# Side-chain changes in a minibinder against a CopY family regulator

The target is a CopY family transcriptional regulator from the Cyanobacteriota/Melainabacteria group, possibly a single domain of the protein.

Target sequence: MDFKQGDFENILMNAIWDMEELDYEEIDVSEVQSRINSEEQSWAYTTVKTVLDRLVKKESLERVKFNKKFFYKSIISRKEAGINAIEKLARQYFKGEMRELIKAADKVCAGVLIYR

Starting binder, 77 residues: VSDAAAGPGSREEQERLRARRRELFRRARHALREKLGYSPQETFDVLSELNSEVTANGLTDASLDALEARVEALEAQ

Predicted complex (target, then binder):
């Protein structure tokens, strides 16, 4: 089971979006770490911080300093990130032809319905 | 928060209700963290449960009145 860099970045972004949807205003590394850690999987504080700061460099997040602490806010919305991911899939596996991606998505949907 | 095509008056009402919700969540978060000493994870779980209750009943003054009662109970502990 391959766990890619992009998959962890998506986990962090979803954690931040989830907290923002609950009107969190001060999201630091510990808040994010708490959201993604479980009995089954645990990431170190420094690992979470390193990847959050990388997301800042990618302009997916912004980082602000208040009272000697860093807090994170999303720049890219969940919807915008989803659209970007769809476009990337089209380039990566469908030669940039969105209609071919849509055909594949329809087959996936039809396969789920057929198993009933 | 279901009305994506509403006119200005409906937008003003949604903005008011959302501002009220935001303040109630701020109060709840501070009570859980500062008064009750909940961890970040425990705080998130309680806020998520409160949000589910508001969502189930829709964003209205009535559902926010119920939320406010829950928040006041937290603040009184």

The site comprises the target's helical residues D18, M19, E21, L22, E31, S34 and R35, and its loop residues D23, Y24 and E25. The binder meets it with helices 1 and 2. All structures are predicted, and every binding outcome is computed from them rather than measured. Each trial mutates the parent sequence, the best design up to that point.

## Helix 2 beside target Y24

Trial 1 makes L47→F, and predicted affinity decreases. The leucine rests against target Y24, while the phenylalanine also reaches target L22. Binder R29 gains a salt bridge to target E26 and binder T43 settles against Y24, but binder F44 loses target D18. The larger ring may unsettle neighbouring packing.

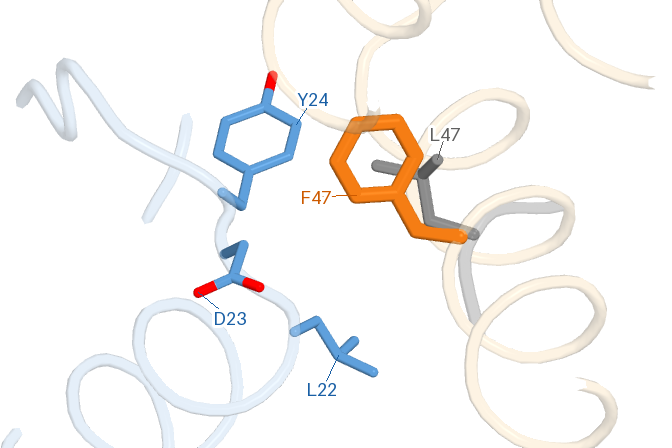
L47→F beside target L22, D23 and Y24, with the old side chain gray, the new one orange and target residues blue. Here and below, any dashes link polar atoms that lie close in one sampled model; only those that persist from model to model count as bonds in the text.

With P40→F in trial 2, predicted binding is reduced. The proline only grazes target Y24, E31 and S34, whereas the ring lies against these and target M19 and R35. Wider contact does not explain a loss, though replacing proline may disturb the start of helix 2.

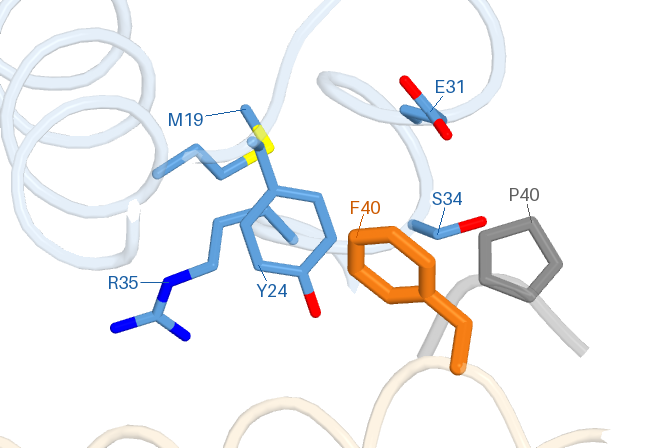
P40→F with target M19, Y24, E31, S34 and R35.

## Helix 1 arginines and the adjoining helix 2 face

Trial 3, R26→E + R33→Q + S48→R, is expected to hurt greatly. In the parent sequence, R26 and R33 form salt bridges with target E25 and E31, and S48 brushes target L22. The variant cannot be placed reliably. Lost charge pairing is a plausible cause, but the mutations cannot be separated.

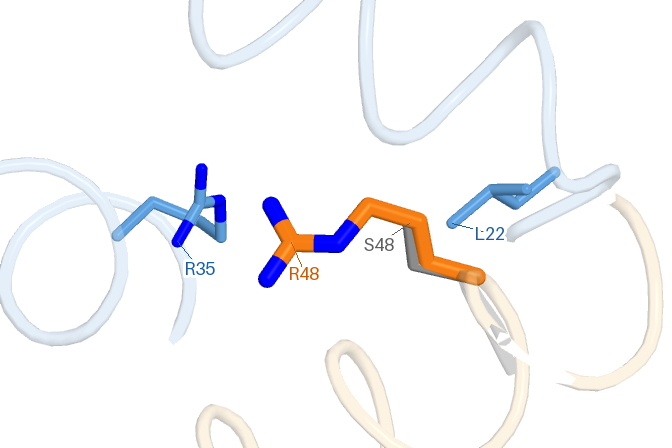
S48→R overlaid on the parent pose, with target L22 and R35.

In trial 4, R21→M sharply decreases predicted affinity. Methionine is long and flexible but uncharged, so it cannot keep the arginine's salt bridge with target D23. The binding mode becomes uncertain, suggesting that this pair helps anchor helix 1.

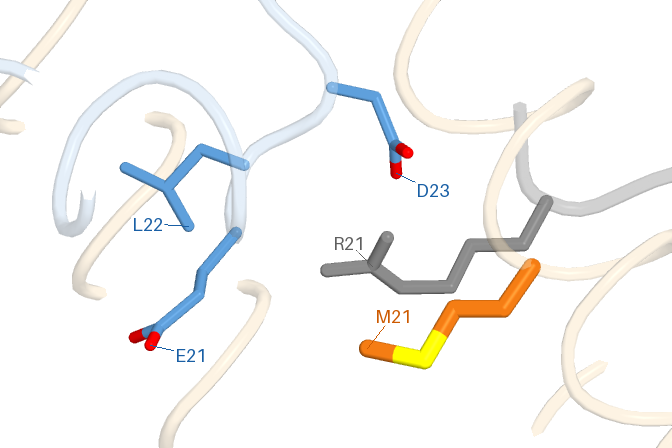
R21→M near target E21, L22 and D23.

Trial 5 makes R29→A, and predicted binding is greatly reduced. The arginine hydrogen-bonds to the backbone of target D23 and lies along target Y24. Alanine can reach neither, which probably explains why no dependable complex emerges.

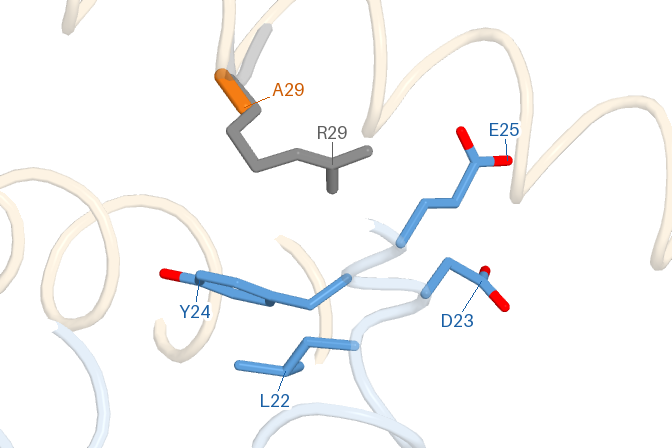
R29→A overlaid on the parent pose, with target L22, D23, Y24 and E25.

For R21→I + R33→Y + L47→W in trial 6, predicted affinity falls steeply. The salt bridges to target D23 and E31 lose their arginines, and a bulky indole replaces the leucine beside target Y24. The arrangement is unresolved. Losing R21 might suffice, given trial 4.

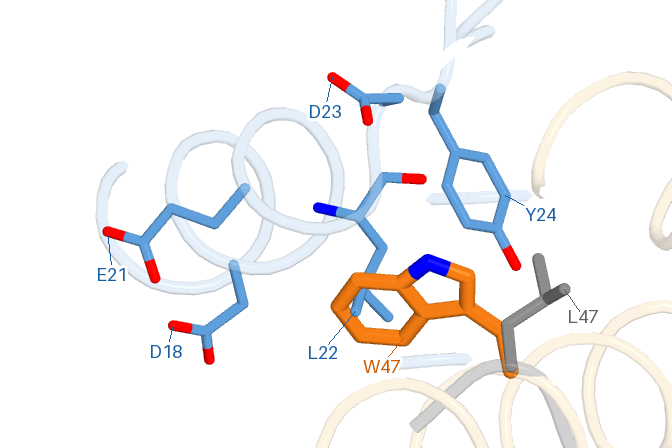
L47→W overlaid on the parent pose, with target D18, E21, L22, D23 and Y24.

## Binder F44 and its surroundings

Trial 7 combines R29→L + P40→R + F44→L and is expected to hurt badly. The original F44 nestles among target D18, M19, L22, Y24 and R35, with a backbone hydrogen bond to Y24. Leucine offers less surface there and cannot supply R29's hydrogen bond, while R40 puts a charge near target S34. Without a trustworthy model, their shares are unknown.

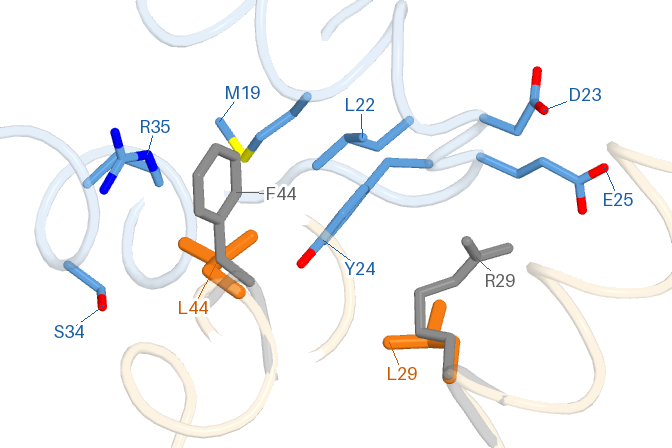
F44→L and R29→L overlaid on the parent pose, with target M19, L22, D23, Y24, E25, S34 and R35.

In trial 8, R26→E + R33→V + F44→Y strongly reduces predicted binding. Tyrosine keeps the ring but adds a hydroxyl, while the salt bridges to target E25 and E31 are given up. The placement is unreliable, as in trial 3, which alters the same arginines, so tyrosine need not be the cause.

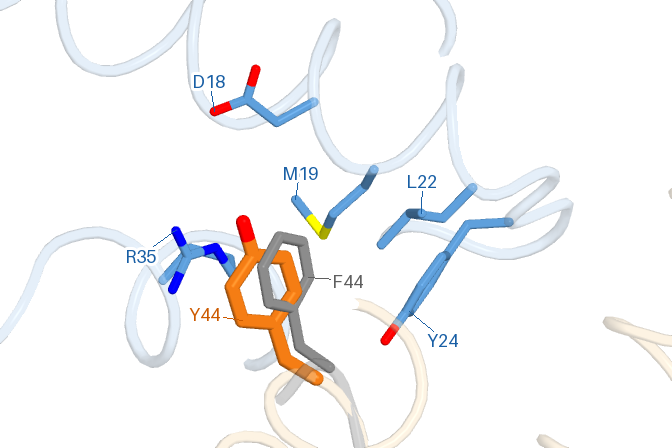
F44→Y overlaid on the parent pose, with target D18, M19, L22, Y24 and R35.

Trial 9 makes R18→G + F44→V + S48→D, with a large decrease in predicted affinity. Binder R18 has no stable target contact, but glycine can weaken a helix. Valine may underfill the space around F44, and aspartate brings charge beside target L22. No clear binding mode remains to distinguish these possibilities.

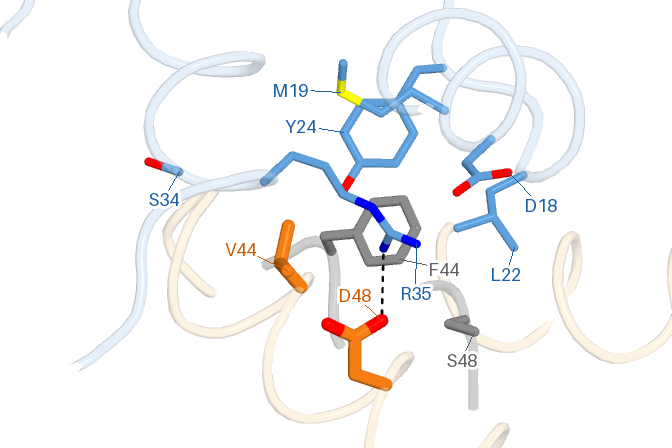
F44→V and S48→D with target D18, M19, L22, Y24, S34 and R35.

With N51→A in trial 10, predicted binding is essentially unchanged, and the parent sequence is retained. Close contact with target L22 dwindles to a light touch, while binder F25 comes to rest against target D23. The asparagine's amide appears dispensable.

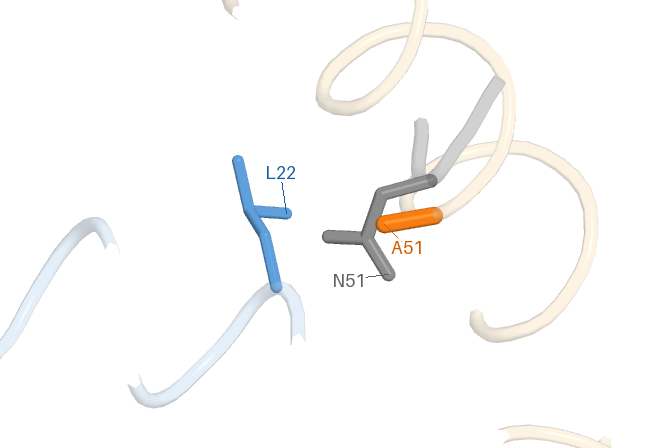
N51→A beside target L22.

Trial 11, R21→E + R26→F + F44→D, is expected to hurt severely. It removes the salt-bridge partners of target D23 and E25, and puts carboxylates near D23 and in the largely nonpolar seat of binder F44. Repulsion and lost packing could both explain the indeterminate pose.

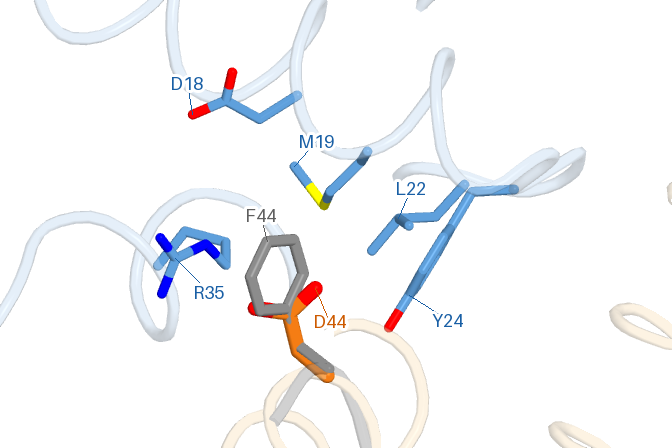
F44→D overlaid on the parent pose, with target D18, M19, L22, Y24 and R35.

## Around the target loop

In trial 12, T43→F greatly decreases predicted affinity. This helix 2 threonine only skims target Y24, and the variant has no well-defined placement. A light contact evidently need not mean spare room, and the ring may crowd the interface.

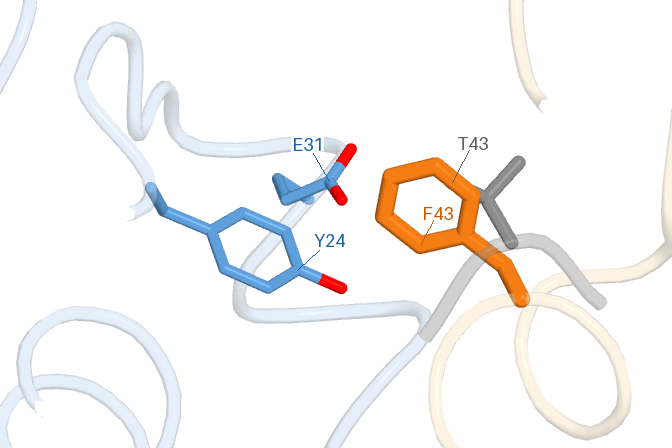
T43→F near target Y24 and E31.

Trial 13 makes R22→E + R26→H + Q41→L, and predicted binding is much reduced. In the parent sequence, R22 leans on target D23, R26 pairs with target E25, and Q41 shares a backbone hydrogen bond with target S34. The new arrangement is uncertain. Less positive charge facing the acidic loop is one likely contributor.

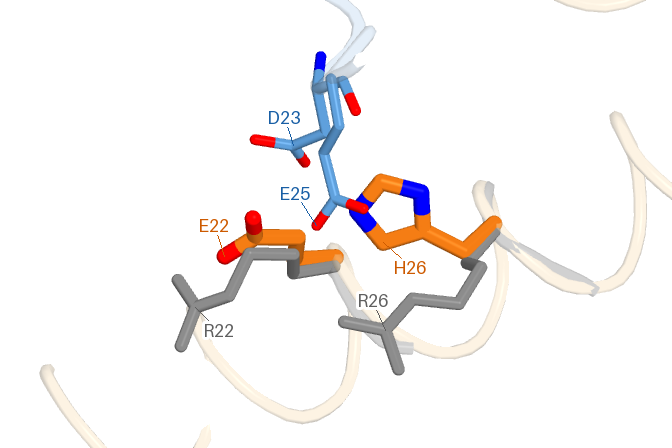
R22→E and R26→H overlaid on the parent pose, with target D23 and E25.

L47→G, in trial 14, is expected to hurt. Packing against target Y24 gives way to faint contact with target L22, and a new salt bridge from binder R22 to target E25 does not compensate. Together with trial 1, this suggests that a medium-sized hydrophobic side chain fits best.

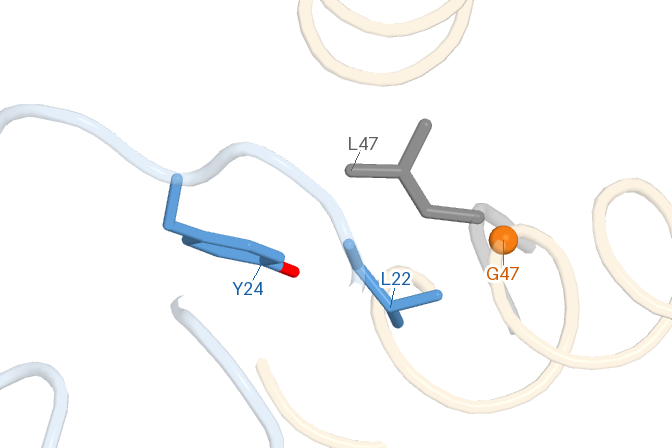
L47→G with target L22 and Y24.

For R29→Y in trial 15, predicted affinity decreases sharply, and the complex cannot be modelled with confidence. Tyrosine has bulk and a hydrogen-bond donor, yet fares much as alanine does. Arginine's reach and charge probably matter for engaging both the backbone of target D23 and the ring of target Y24.

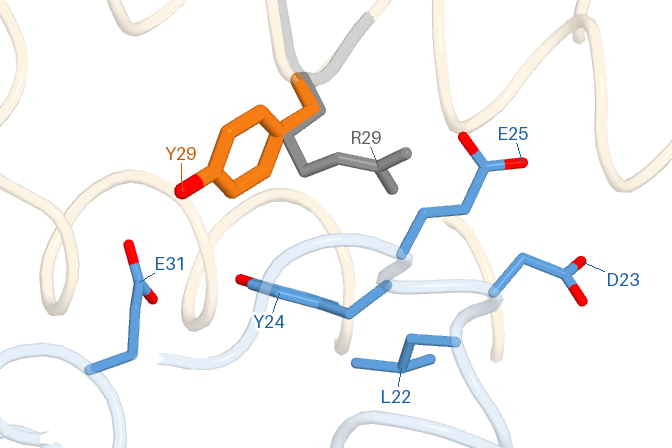
R29→Y overlaid on the parent pose, with target L22, D23, Y24, E25 and E31.

Trial 16, R18→T + R29→W + L47→F, greatly reduces predicted binding. Binder R18 has no lasting contact to lose, but both other mutations put rings beside target Y24, and the pose is unresolved. L47→F alone costs less, and earlier trials make the loss of R29 the leading suspect.

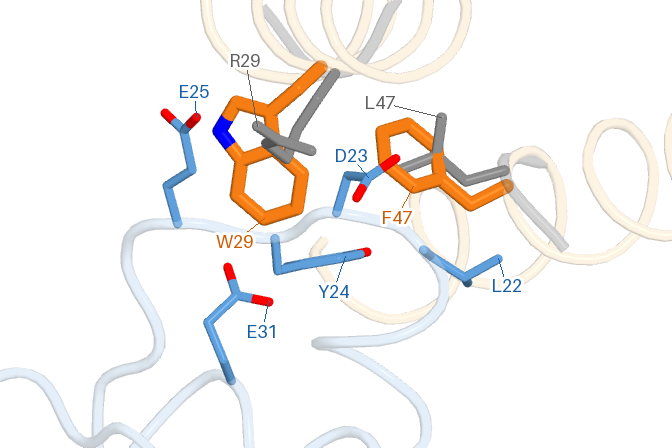
R29→W and L47→F overlaid on the parent pose, with target L22, D23, Y24, E25 and E31.

## Along helix 2

With S2→P + Q41→N + V54→L in trial 17, predicted affinity increases, and this variant becomes the parent sequence. Where glutamine has a backbone hydrogen bond with target S34, the shorter asparagine bonds to the S34 backbone and also to target R35. Position 2, in a loop, and position 54, in helix 2, make no sustained target contact before or after. The added bond is a plausible reason, but no mutation is isolated.

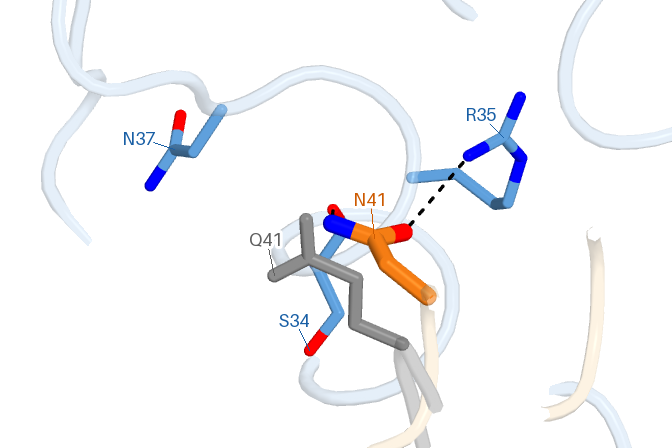
Q41→N with target S34, R35 and N37.

Trial 18 makes N51→E, and predicted binding is reduced. Both side chains lie against target L22, so the contacts do not explain the loss. Since alanine is tolerated, negative charge beside a leucine and near target E21 may be responsible.

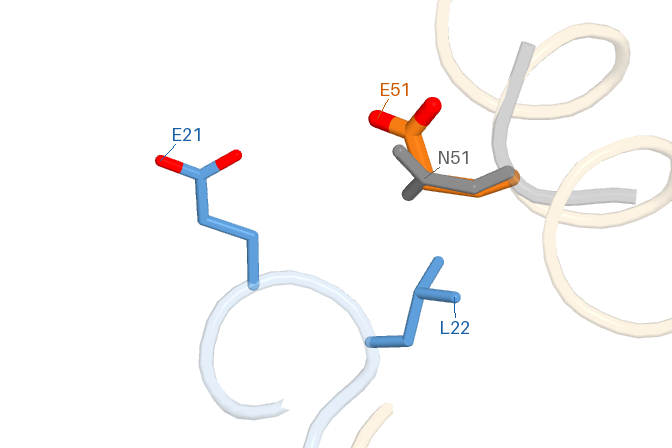
N51→E near target E21 and L22.

In trial 19, L50→F improves predicted binding and is carried forward. Neither residue holds a steady contact with the target, but binder L47 now meets target L22 as well as Y24. The effect is probably indirect, perhaps through packing within the binder.

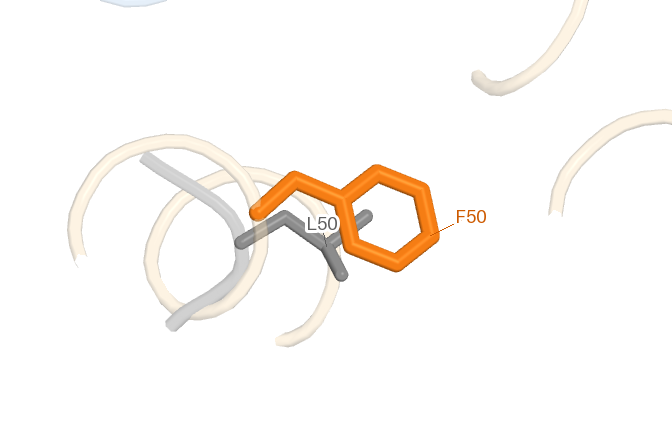
Close-up of L50→F, with no target residue near enough to be drawn.

## The interface as a whole

The best design carries S2→P + Q41→N + L50→F + V54→L. Its predicted binding is greatly improved over the start, and its interface is modelled with confidence.

Final sequence: VPDAAAGPGSREEQERLRARRRELFRRARHALREKLGYSPNETFDVLSEFNSELTANGLTDASLDALEARVEALEAQ

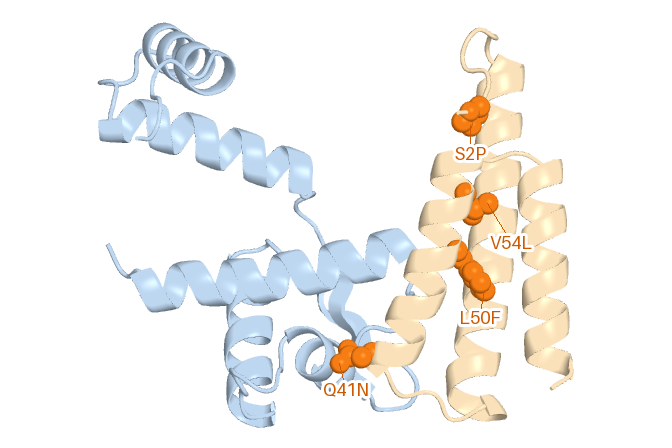
The final complex, with the target pale blue, the binder pale orange and side chains that differ from the start as orange spheres.

The predictions favor arginines on helix 1 facing the target's acidic surface. The evidence is clearest for binder R21, which pairs with target D23 and in the final model bonds to the target E21 backbone, and binder R29, which engages the D23 backbone and Y24. Binder R22 and F25 also lie against D23, and R33 pairs with target E31, though none is tested alone.

On helix 2, the models favor leucine at 47 against target L22 and Y24, proline at 40 beside target S34, and a small uncharged residue at 51. Binder F44 sits centrally among target D18, M19, L22, Y24 and R35, and N41 hydrogen-bonds to S34 and R35, although both positions are varied only in combination. Phenylalanine at 50 is expected to help from behind the interface. The predictions argue against replacing R21 or R29, placing phenylalanine at 40, 43 or 47, trimming 47 to glycine, and putting an acidic side chain at 51.